The target was a transcriptional regulator from Beggiatoa.

Target sequence: MDKTTILEQLRDSFGTIEEAAKHFRTSRVLLYQSIDGKGARAVRVALAKHFKVYPSDIWQDGTFTRVIDDYEMTEKMQ

Starting antibody Fv: VH: EVQLVESGGGLVQPGGSLRLSCATSGYTFSNDYIHWMRQAPGKGLEWVAGIDLDTGSTSHNQRFMDRFTISVDKSTSTAYMQMNSLRAEDTAVYYCARLTFSETGDRPELEFVWGQGTLVTVSS VL: DIQMTQSPSSLSASVGDRVTITCRASQDIYNSLNWYQQKPGKAPKLLIYYADRLQSGVPSRFSGSGSGTDYTLTISSLQPEDFATYYCQQLDSYPFTFGQGTKVEIK

In silico complex, binder last:
Amino acid sequence: MDKTTILEQLRDSFGTIEEAAKHFRTSRVLLYQSIDGKGARAVRVALAKHFKVYPSDIWQDGTFTRVIDDYEMTEKMQ
Amino acid sequence: EVQLVESGGGLVQPGGSLRLSCATSGYTFSNDYIHWMRQAPGKGLEWVAGIDLDTGSTSHNQRFMDRFTISVDKSTSTAYMQMNSLRAEDTAVYYCARLTFSETGDRPELEFVWGQGTLVTVSS
Amino acid sequence: DIQMTQSPSSLSASVGDRVTITCRASQDIYNSLNWYQQKPGKAPKLLIYYADRLQSGVPSRFSGSGSGTDYTLTISSLQPEDFATYYCQQLDSYPFTFGQGTKVEIK
Repeated sequence: MDKTTILEQLRDSFGTIEEAAKHFRTSRVLLYQSIDGKGARAVRVALAKHFKVYPSDIWQDGTFTRVIDDYEMTEKMQ
Repeated sequence: EVQLVESGGGLVQPGGSLRLSCATSGYTFSNDYIHWMRQAPGKGLEWVAGIDLDTGSTSHNQRFMDRFTISVDKSTSTAYMQMNSLRAEDTAVYYCARLTFSETGDRPELEFVWGQGTLVTVSS
Repeated sequence: DIQMTQSPSSLSASVGDRVTITCRASQDIYNSLNWYQQKPGKAPKLLIYYADRLQSGVPSRFSGSGSGTDYTLTISSLQPEDFATYYCQQLDSYPFTFGQGTKVEIK
């Protein structure tokens, strides 16, 4: 997903970027930084969860690996 | 649990330089910012600068006119603030603080943890 | 820069009193506001983030409210350990400015 698509979908979900920032318990400036791939990892993970994708599907600069639950990973590998 | 320890404060003459350090512990993933604040004796709090620990992106309060610059060493989880051209009005306790967002749940939960501060005294 | 103005600058109250402190921003800060408590000789401690979220470990007698430019910290029943100076800080836009502080004295 590119930045324009992320912003459009956030506006569709929340009405404004200000309301999206309220939802993610962050500020407007920090949310824009997260969308740019320059913000806190936890905010970027929350964005990916909202879009129902992995963070690596949004930010493909090698910053993320797929998140794996240790319990699910252990059980599924057996 | 996150803990921050500032160091590098002390007495310096006007025009001198100091480098402050902010060592963090208890952190296993980079999800946060380090911010520097200061508080002159008997005065209020002032935001100085911030740095994103993942990207190294910085923001600075322009009132310091680039005299203070911040950096991070990710391998040691240590943030630095280089202070140059110090003046008497820069005398303050300098705090670092870590702004962290949790990775769990639908909404991030914010934590903002302050160190205990390091005193910088600029005097002849 | 966003200017943050706290009211009052100081107050005295008795144990058990309800105390309110206000913070006004020079423009909308979209609830991106923290409240801190600072005791003499100590680092500030976060009480409330995002205007109304209580930080973990903070007593429930502390609460935050407000929106737009006007925000309030409330202590529902003042305790002796609440003697401190309280600060607001906006985090909407750089630089992340603080209010000037409110000193709370216990009678």

All structures and outcomes here came from computation, not from binding measurements.

In the first trial, L:Y30→F with L:L91→H seemed to diminish predicted affinity (H: and L: mark the binder's heavy and light chains, target residues have no prefix, and each chain is numbered sequentially). L:Y30 had rested against E18 and R28, while the L:L91 backbone hydrogen-bonded to S27. The variant had no reliable pose, so the starting design remained the parent sequence, the best so far.

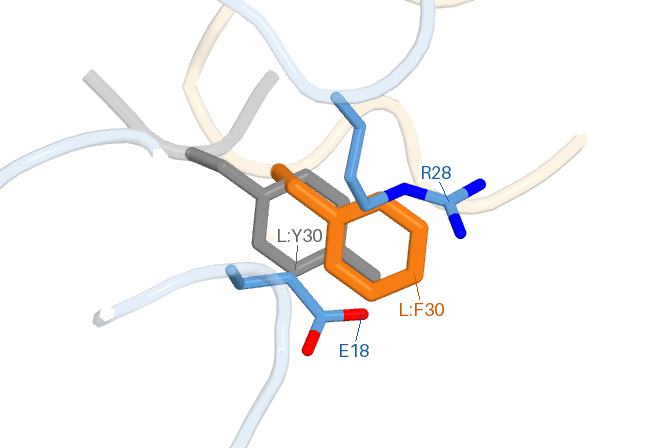
L:Y30→F beside E18 and R28, with the old side chain gray, the new one orange and target residues blue. Only one of the repeated predictions is pictured each time, with dashes for its possible hydrogen bonds; the discussion ignores those that don't recur across predictions.

Here is what H:F101→L with H:E103→R did: it lowered predicted affinity. H:F101 had touched T26, A40 and V43, and H:E103 had formed a salt bridge with R41. The new contacts were uncertain, but reversing a charge beside R41 may have caused repulsion.

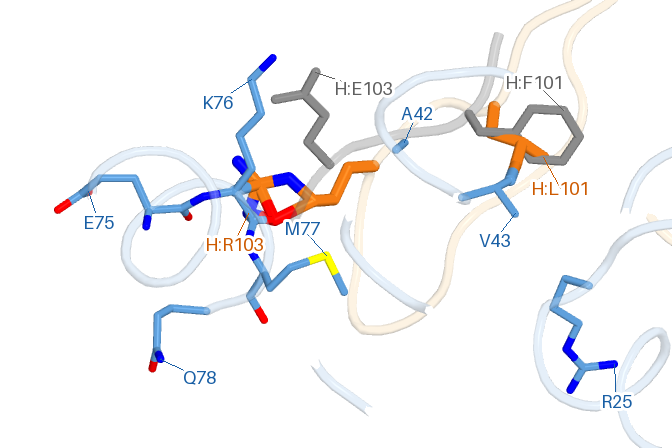
H:F101→L and H:E103→R, with R25, A42, V43 and K76.

Had H:Y33→F and L:Y30→M been made, binding would probably have been compromised, according to the prediction. H:Y33 had lain against L30 and G39, and L:Y30 against E18 and R28. Both hydroxyls and one ring were removed, but without a dependable pose the costly loss could not be identified.

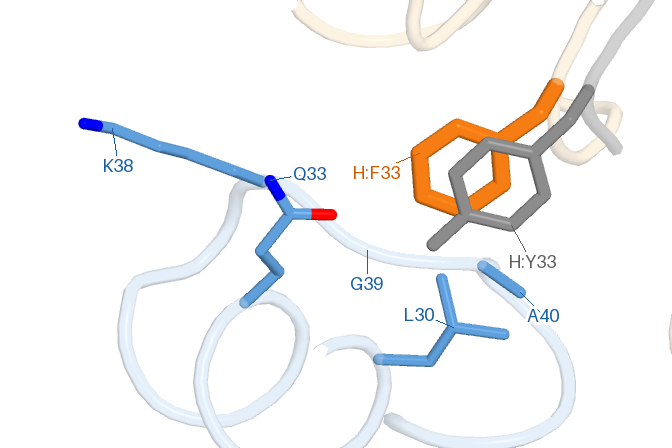
H:Y33→F near L30, Q33 and G39.

The computed affinity of the H:T55→W, L:Y30→K variant probably sank below that of the parent sequence. Its placement was unresolved. Tryptophan may have crowded the spot where threonine met K38, or lysine may have been unwelcome beside R28.

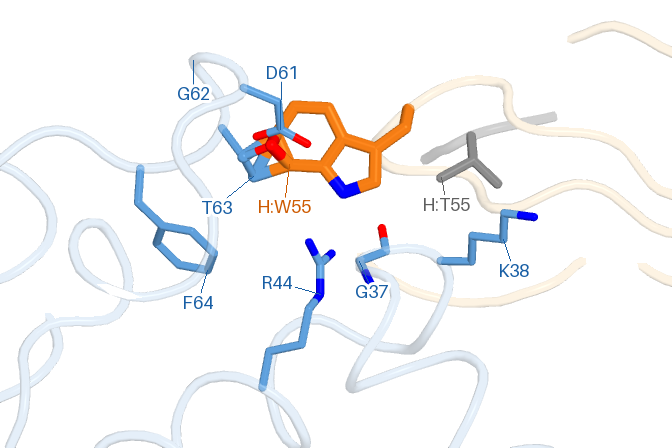
H:T55→W near K38, R44 and F64.

The next trial looked at H:R107→E with L:R53→K, and the predicted call was reduced binding. Both arginines had touched R25 despite sharing its charge. Glutamate might have been expected to relieve that repulsion, yet no credible complex emerged, and the contacts did not explain why.

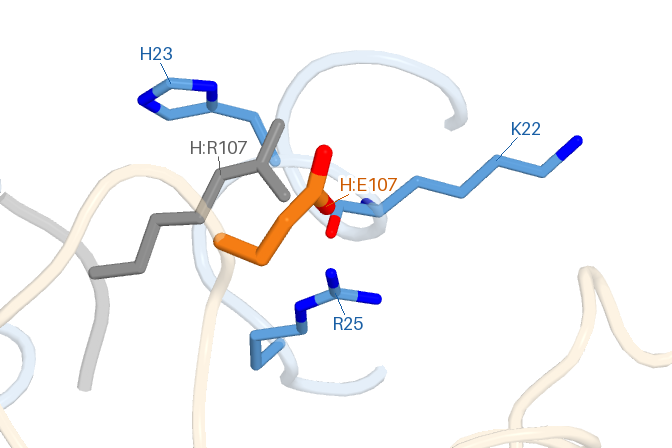
H:R107→E laid onto the parent pose, near K22, H23 and R25.

H:Y33→W with H:G105→A seemed to leave predicted affinity about intact. Tryptophan traded contacts with L30 and G39 for one with Q33 and a hydrogen bond to the K38 backbone, perhaps an even exchange. H:G105 had only grazed K49, and alanine found no steady partner. Neither change was kept.

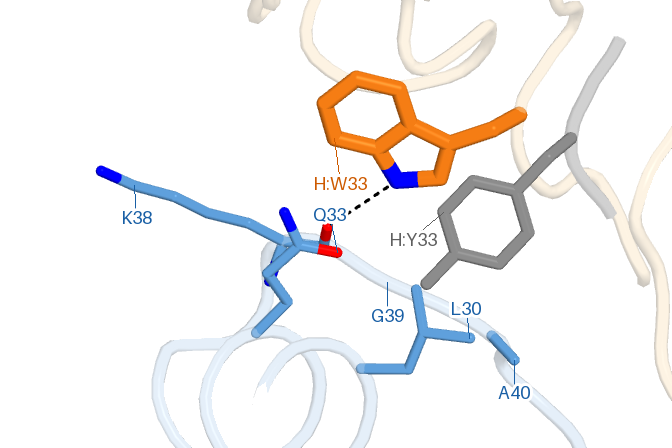
H:Y33→W among L30, Q33, K38 and G39.

What L:Y50→V with L:D92→L did was lower modelled affinity. The tyrosine had covered K22, R25 and T26 and hydrogen-bonded to the K22 backbone, while the aspartate had paired with R28. No trustworthy pose resulted, but valine offered less surface and leucine could not form a salt bridge, so either might have contributed.

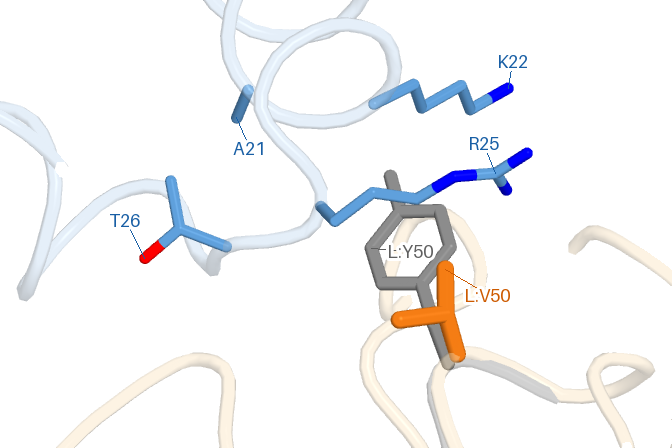
L:Y50→V laid onto the parent pose, near K22, R25 and T26.

If H:G105→A and L:D92→E had been introduced, binding would have been expected to suffer. The variant could not be placed with confidence. Since the alanine near K49 had been tolerated in another pairing, suspicion fell on glutamate, which kept the charge but may have been too long to meet R28 well.

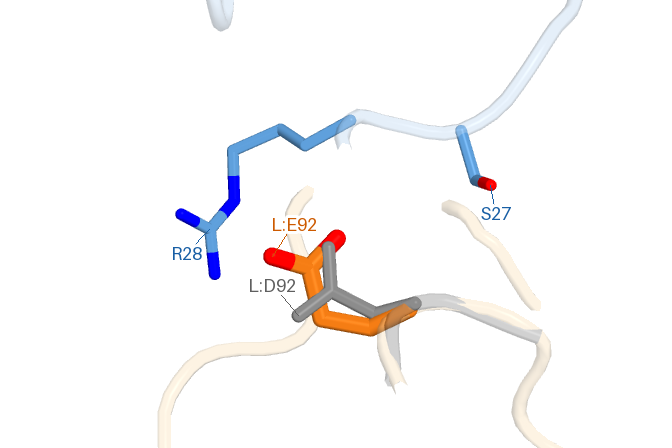
L:D92→E laid onto the parent pose, beside S27 and R28.

With H:D52→Q and L:F96→V, predicted affinity probably fell below that of the parent sequence. H:D52 had brushed K38 and G39, and L:F96 had leaned on V29. The new geometry was unclear, though losing an acid near lysine or shrinking a hydrophobic contact could each have mattered.

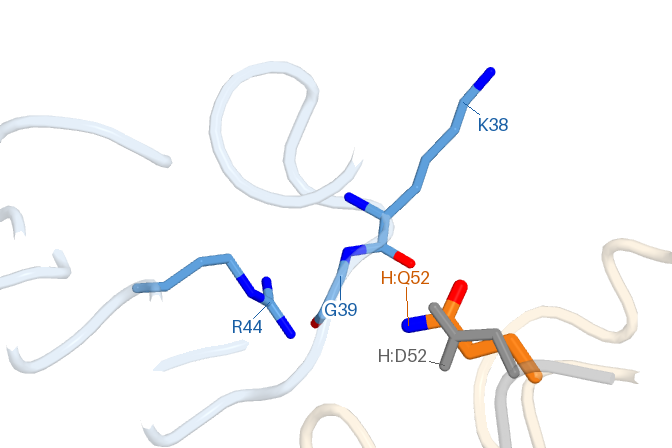
H:D52→Q laid onto the parent pose, near K38, G39 and R44.

For H:F101→L with L:S32→Y, the predicted call was weaker binding. No convincing pose was found. Leucine removed the ring that had met T26, A40 and V43, while tyrosine may have been too bulky where the small serine had adjoined S27.

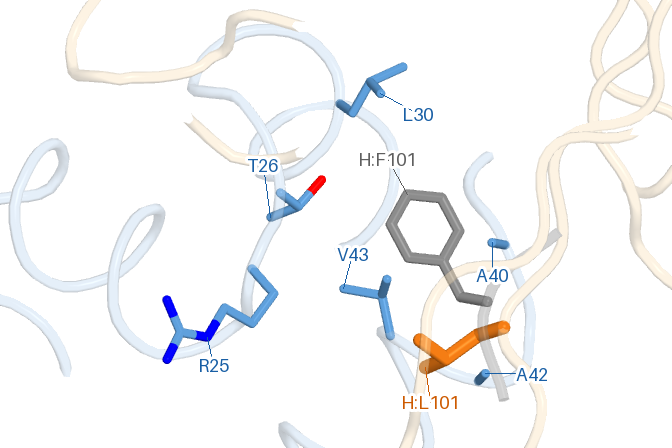
H:F101→L laid onto the parent pose, near T26, A40 and V43.

H:N31→D with L:L91→M seemed to enhance predicted affinity. Asparagine had simply touched R41, whereas aspartate added salt bridges to R41 and R44. Methionine preserved the hydrogen bond to S27, which came from its backbone. Elsewhere, H:F101 reached L30 and H:E109 paired with R25, while L:S32 left S27. Charge complementarity may have helped, but neither change was tested alone. Both entered the parent sequence.

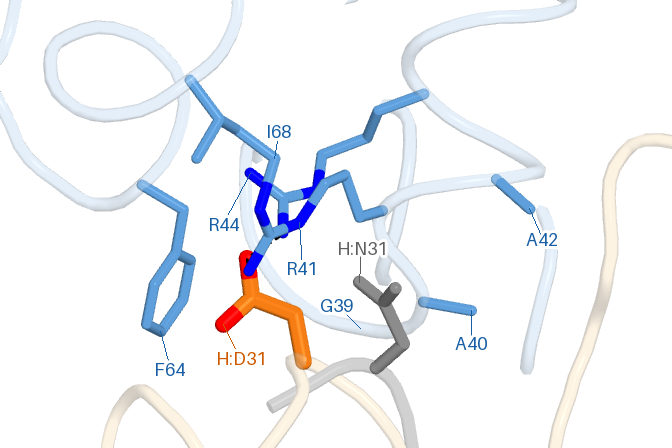
H:N31→D near R41, A42 and R44.

Here is what H:F101→I with H:P108→L did: it raised predicted affinity greatly. Within heavy CDR3, isoleucine kept A40 and V43 but gave up T26 and L30. Leucine retained proline's contacts with F24, V43 and A46, added T26 and A42, and made a backbone-to-backbone hydrogen bond with F24. Proline lacks an amide hydrogen and restricts the backbone, so its removal plausibly let the loop settle against this largely nonpolar patch.

Other loops adjusted too. H:S30 and H:D31 gained hydrogen bonds to the backbones of R41 and A42, respectively, and H:D52 met G39, while the H:E109 salt bridge and the bond from L:Y50 to K22 disappeared. Both changes were carried forward, their contributions unseparated.

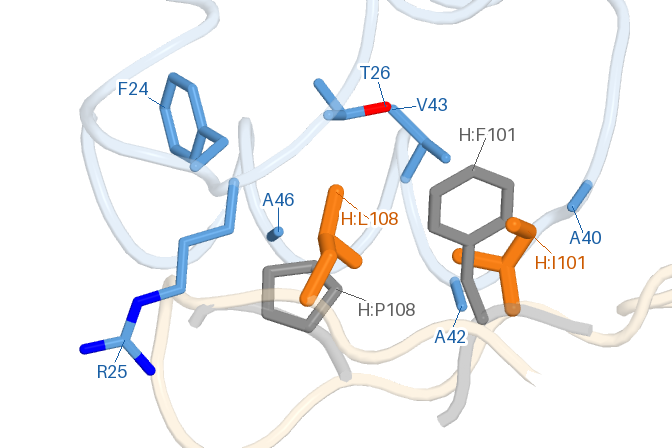
H:P108→L and H:F101→I, with F24, T26, A40, V43 and A46.

Had H:R107→Q and L:S32→R been made, binding would probably have been severely compromised, by the prediction. H:R107 had hydrogen-bonded to the side chain and backbone of H23, and L:S32 had again been touching S27. The variant's pose was unreliable. Glutamine may have disrupted the H23 bonds, or arginine may have brought excess bulk and positive charge near R28.

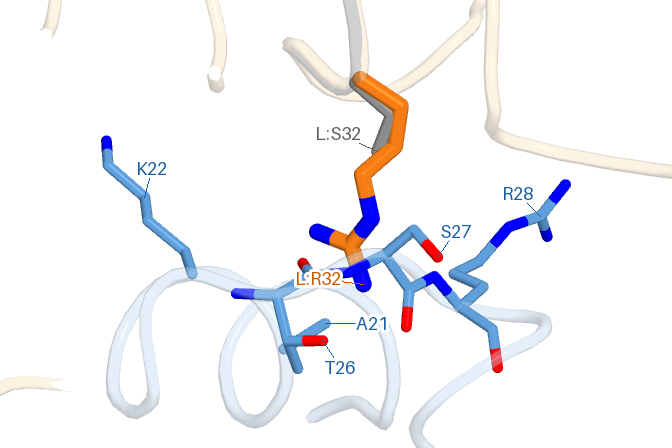
L:S32→R laid onto the parent pose, near K22, S27 and R28.

The computed affinity of the H:D31→N, L:Q55→A variant probably rose above that of the parent sequence. By then H:D31 had lost its salt bridges and bonded only to the A42 backbone. The restored asparagine, whose amide can donate hydrogen bonds, engaged the backbones of R41 and A42 and rested on A42. H:D106 also shifted from F24 to K49. The preference at H:31 may thus have depended on its surroundings, although an indirect effect from L:55, where neither residue steadily touched the target, remained possible. Both changes were kept.

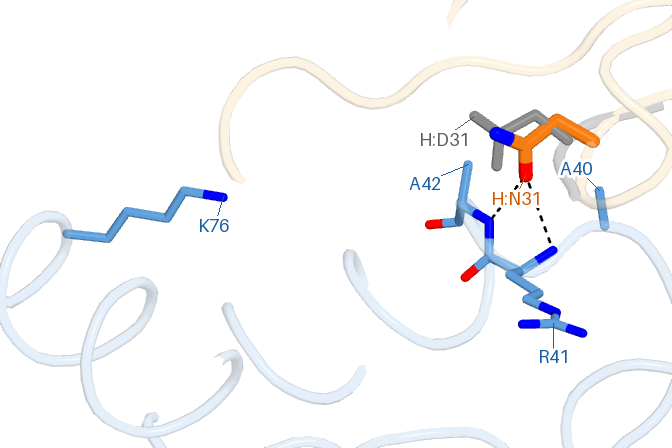
H:D31→N beside A40, R41 and A42.

Next came H:S30→N with H:R107→V, and the prediction was reduced binding. Asparagine preserved serine's backbone bond and contact with R41. Valine still touched R25 and removed the like charge, but lost every interaction with H23, while H:D106 slipped from K49. Arginine's hold on H23 apparently outweighed any repulsion from R25.

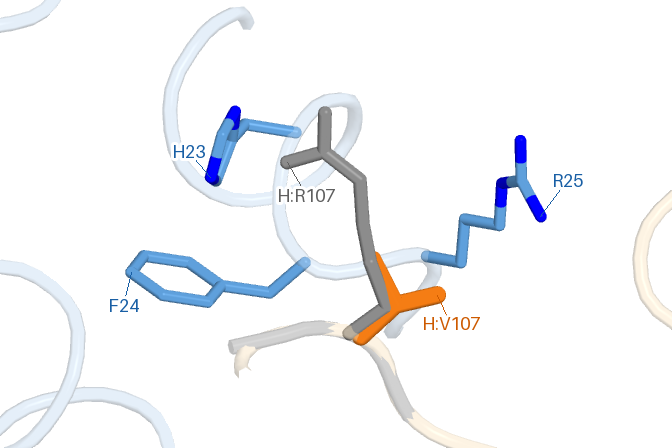
H:R107→V beside H23, F24 and R25.

H:D106→E with L:D92→T seemed to diminish modelled affinity. Glutamate maintained the hydrogen bonds to H23 and H50, with some packing moving from H23 to F24. Threonine lost the R28 salt bridge and only skimmed S27, R28 and V29, making it the likelier cause.

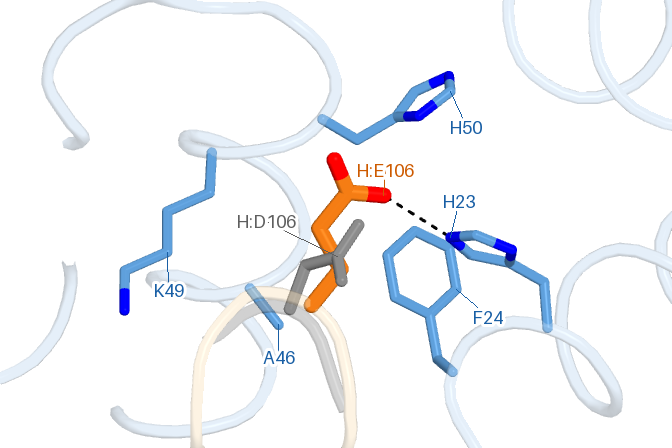
H:D106→E among H23, F24, K49 and H50.

What H:I101→N with L:Y50→F did was lower predicted affinity sharply. Local contacts explained little: asparagine kept A40 and also touched V43, and phenylalanine stayed on R25 and T26. However, H:S30, H:N31 and H:Y33 lost hydrogen bonds to the backbones of R41, A42 and A40, respectively. A polar group in a nonpolar site may have unsettled that network, though the missing tyrosine hydroxyl could also have mattered.

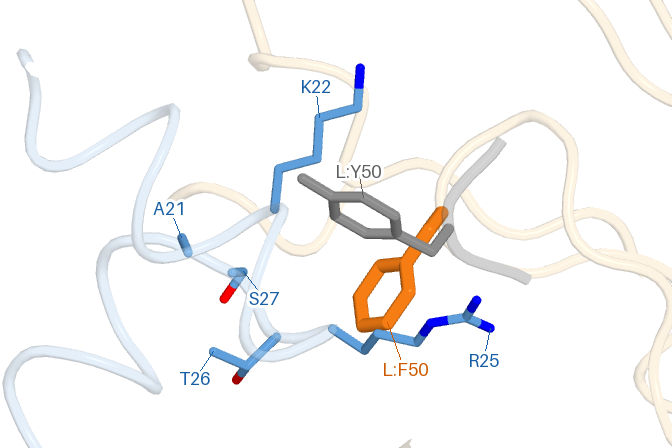
L:Y50→F near K22, R25 and T26.

If H:D54→E and L:Y50→W had been made, predicted binding would probably have been almost untouched. Glutamate kept the salt bridge to R41 but lost that to R44. Tryptophan held R25 and T26, bonded to the R25 backbone and reached S27, which L:S32 released. Gains and losses perhaps cancelled, and the parent sequence stood.

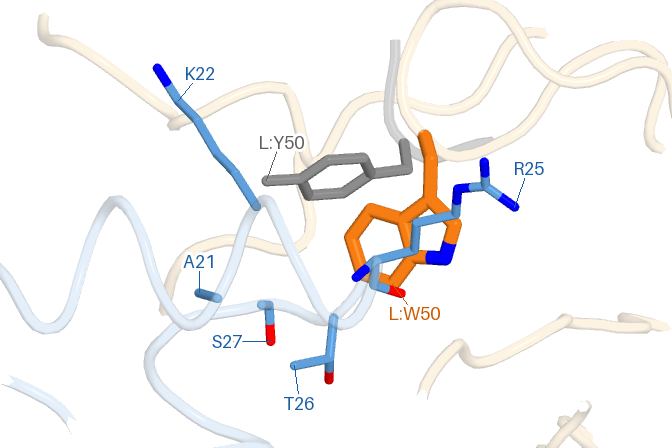
L:Y50→W near R25, T26 and S27.

The best design overall carried H:F101→I, H:P108→L, L:Q55→A and L:L91→M, with H:N31 restored, and was predicted to bind far better than the start.

Final sequence: VH: EVQLVESGGGLVQPGGSLRLSCATSGYTFSNDYIHWMRQAPGKGLEWVAGIDLDTGSTSHNQRFMDRFTISVDKSTSTAYMQMNSLRAEDTAVYYCARLTISETGDRLELEFVWGQGTLVTVSS VL: DIQMTQSPSSLSASVGDRVTITCRASQDIYNSLNWYQQKPGKAPKLLIYYADRLASGVPSRFSGSGSGTDYTLTISSLQPEDFATYYCQQMDSYPFTFGQGTKVEIK

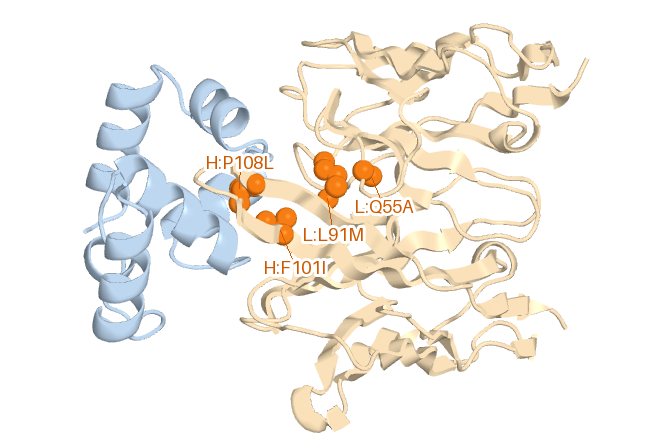
The final complex, with the target pale blue, the binder pale orange and side chains differing from the start as orange spheres.

The predictions favored aliphatic side chains at H:101, against A40, and at H:108, against F24, T26, A42, V43 and A46, with a backbone free to bond to F24. Around them, they favored hydrogen bonds to the target backbone from G39 to A42, supplied by H:S30, H:N31, H:Y33 and H:D52. Acids met the basic rim: H:D54 at R41 and R44, H:E103 at K49 and K76, and L:D92 at R28. Polar H:D106 and H:R107 held H23, while aromatic L:Y30, L:Y50, L:Y94 and L:F96 covered E18, R25, T26, R28 and V29.

Because every change was tested in a pair, the cautions were tentative. The predictions disfavored replacing L:D92, L:Y30 or H:R107, enlarging L:S32, reversing the charge at H:103, or putting a polar side chain at H:101.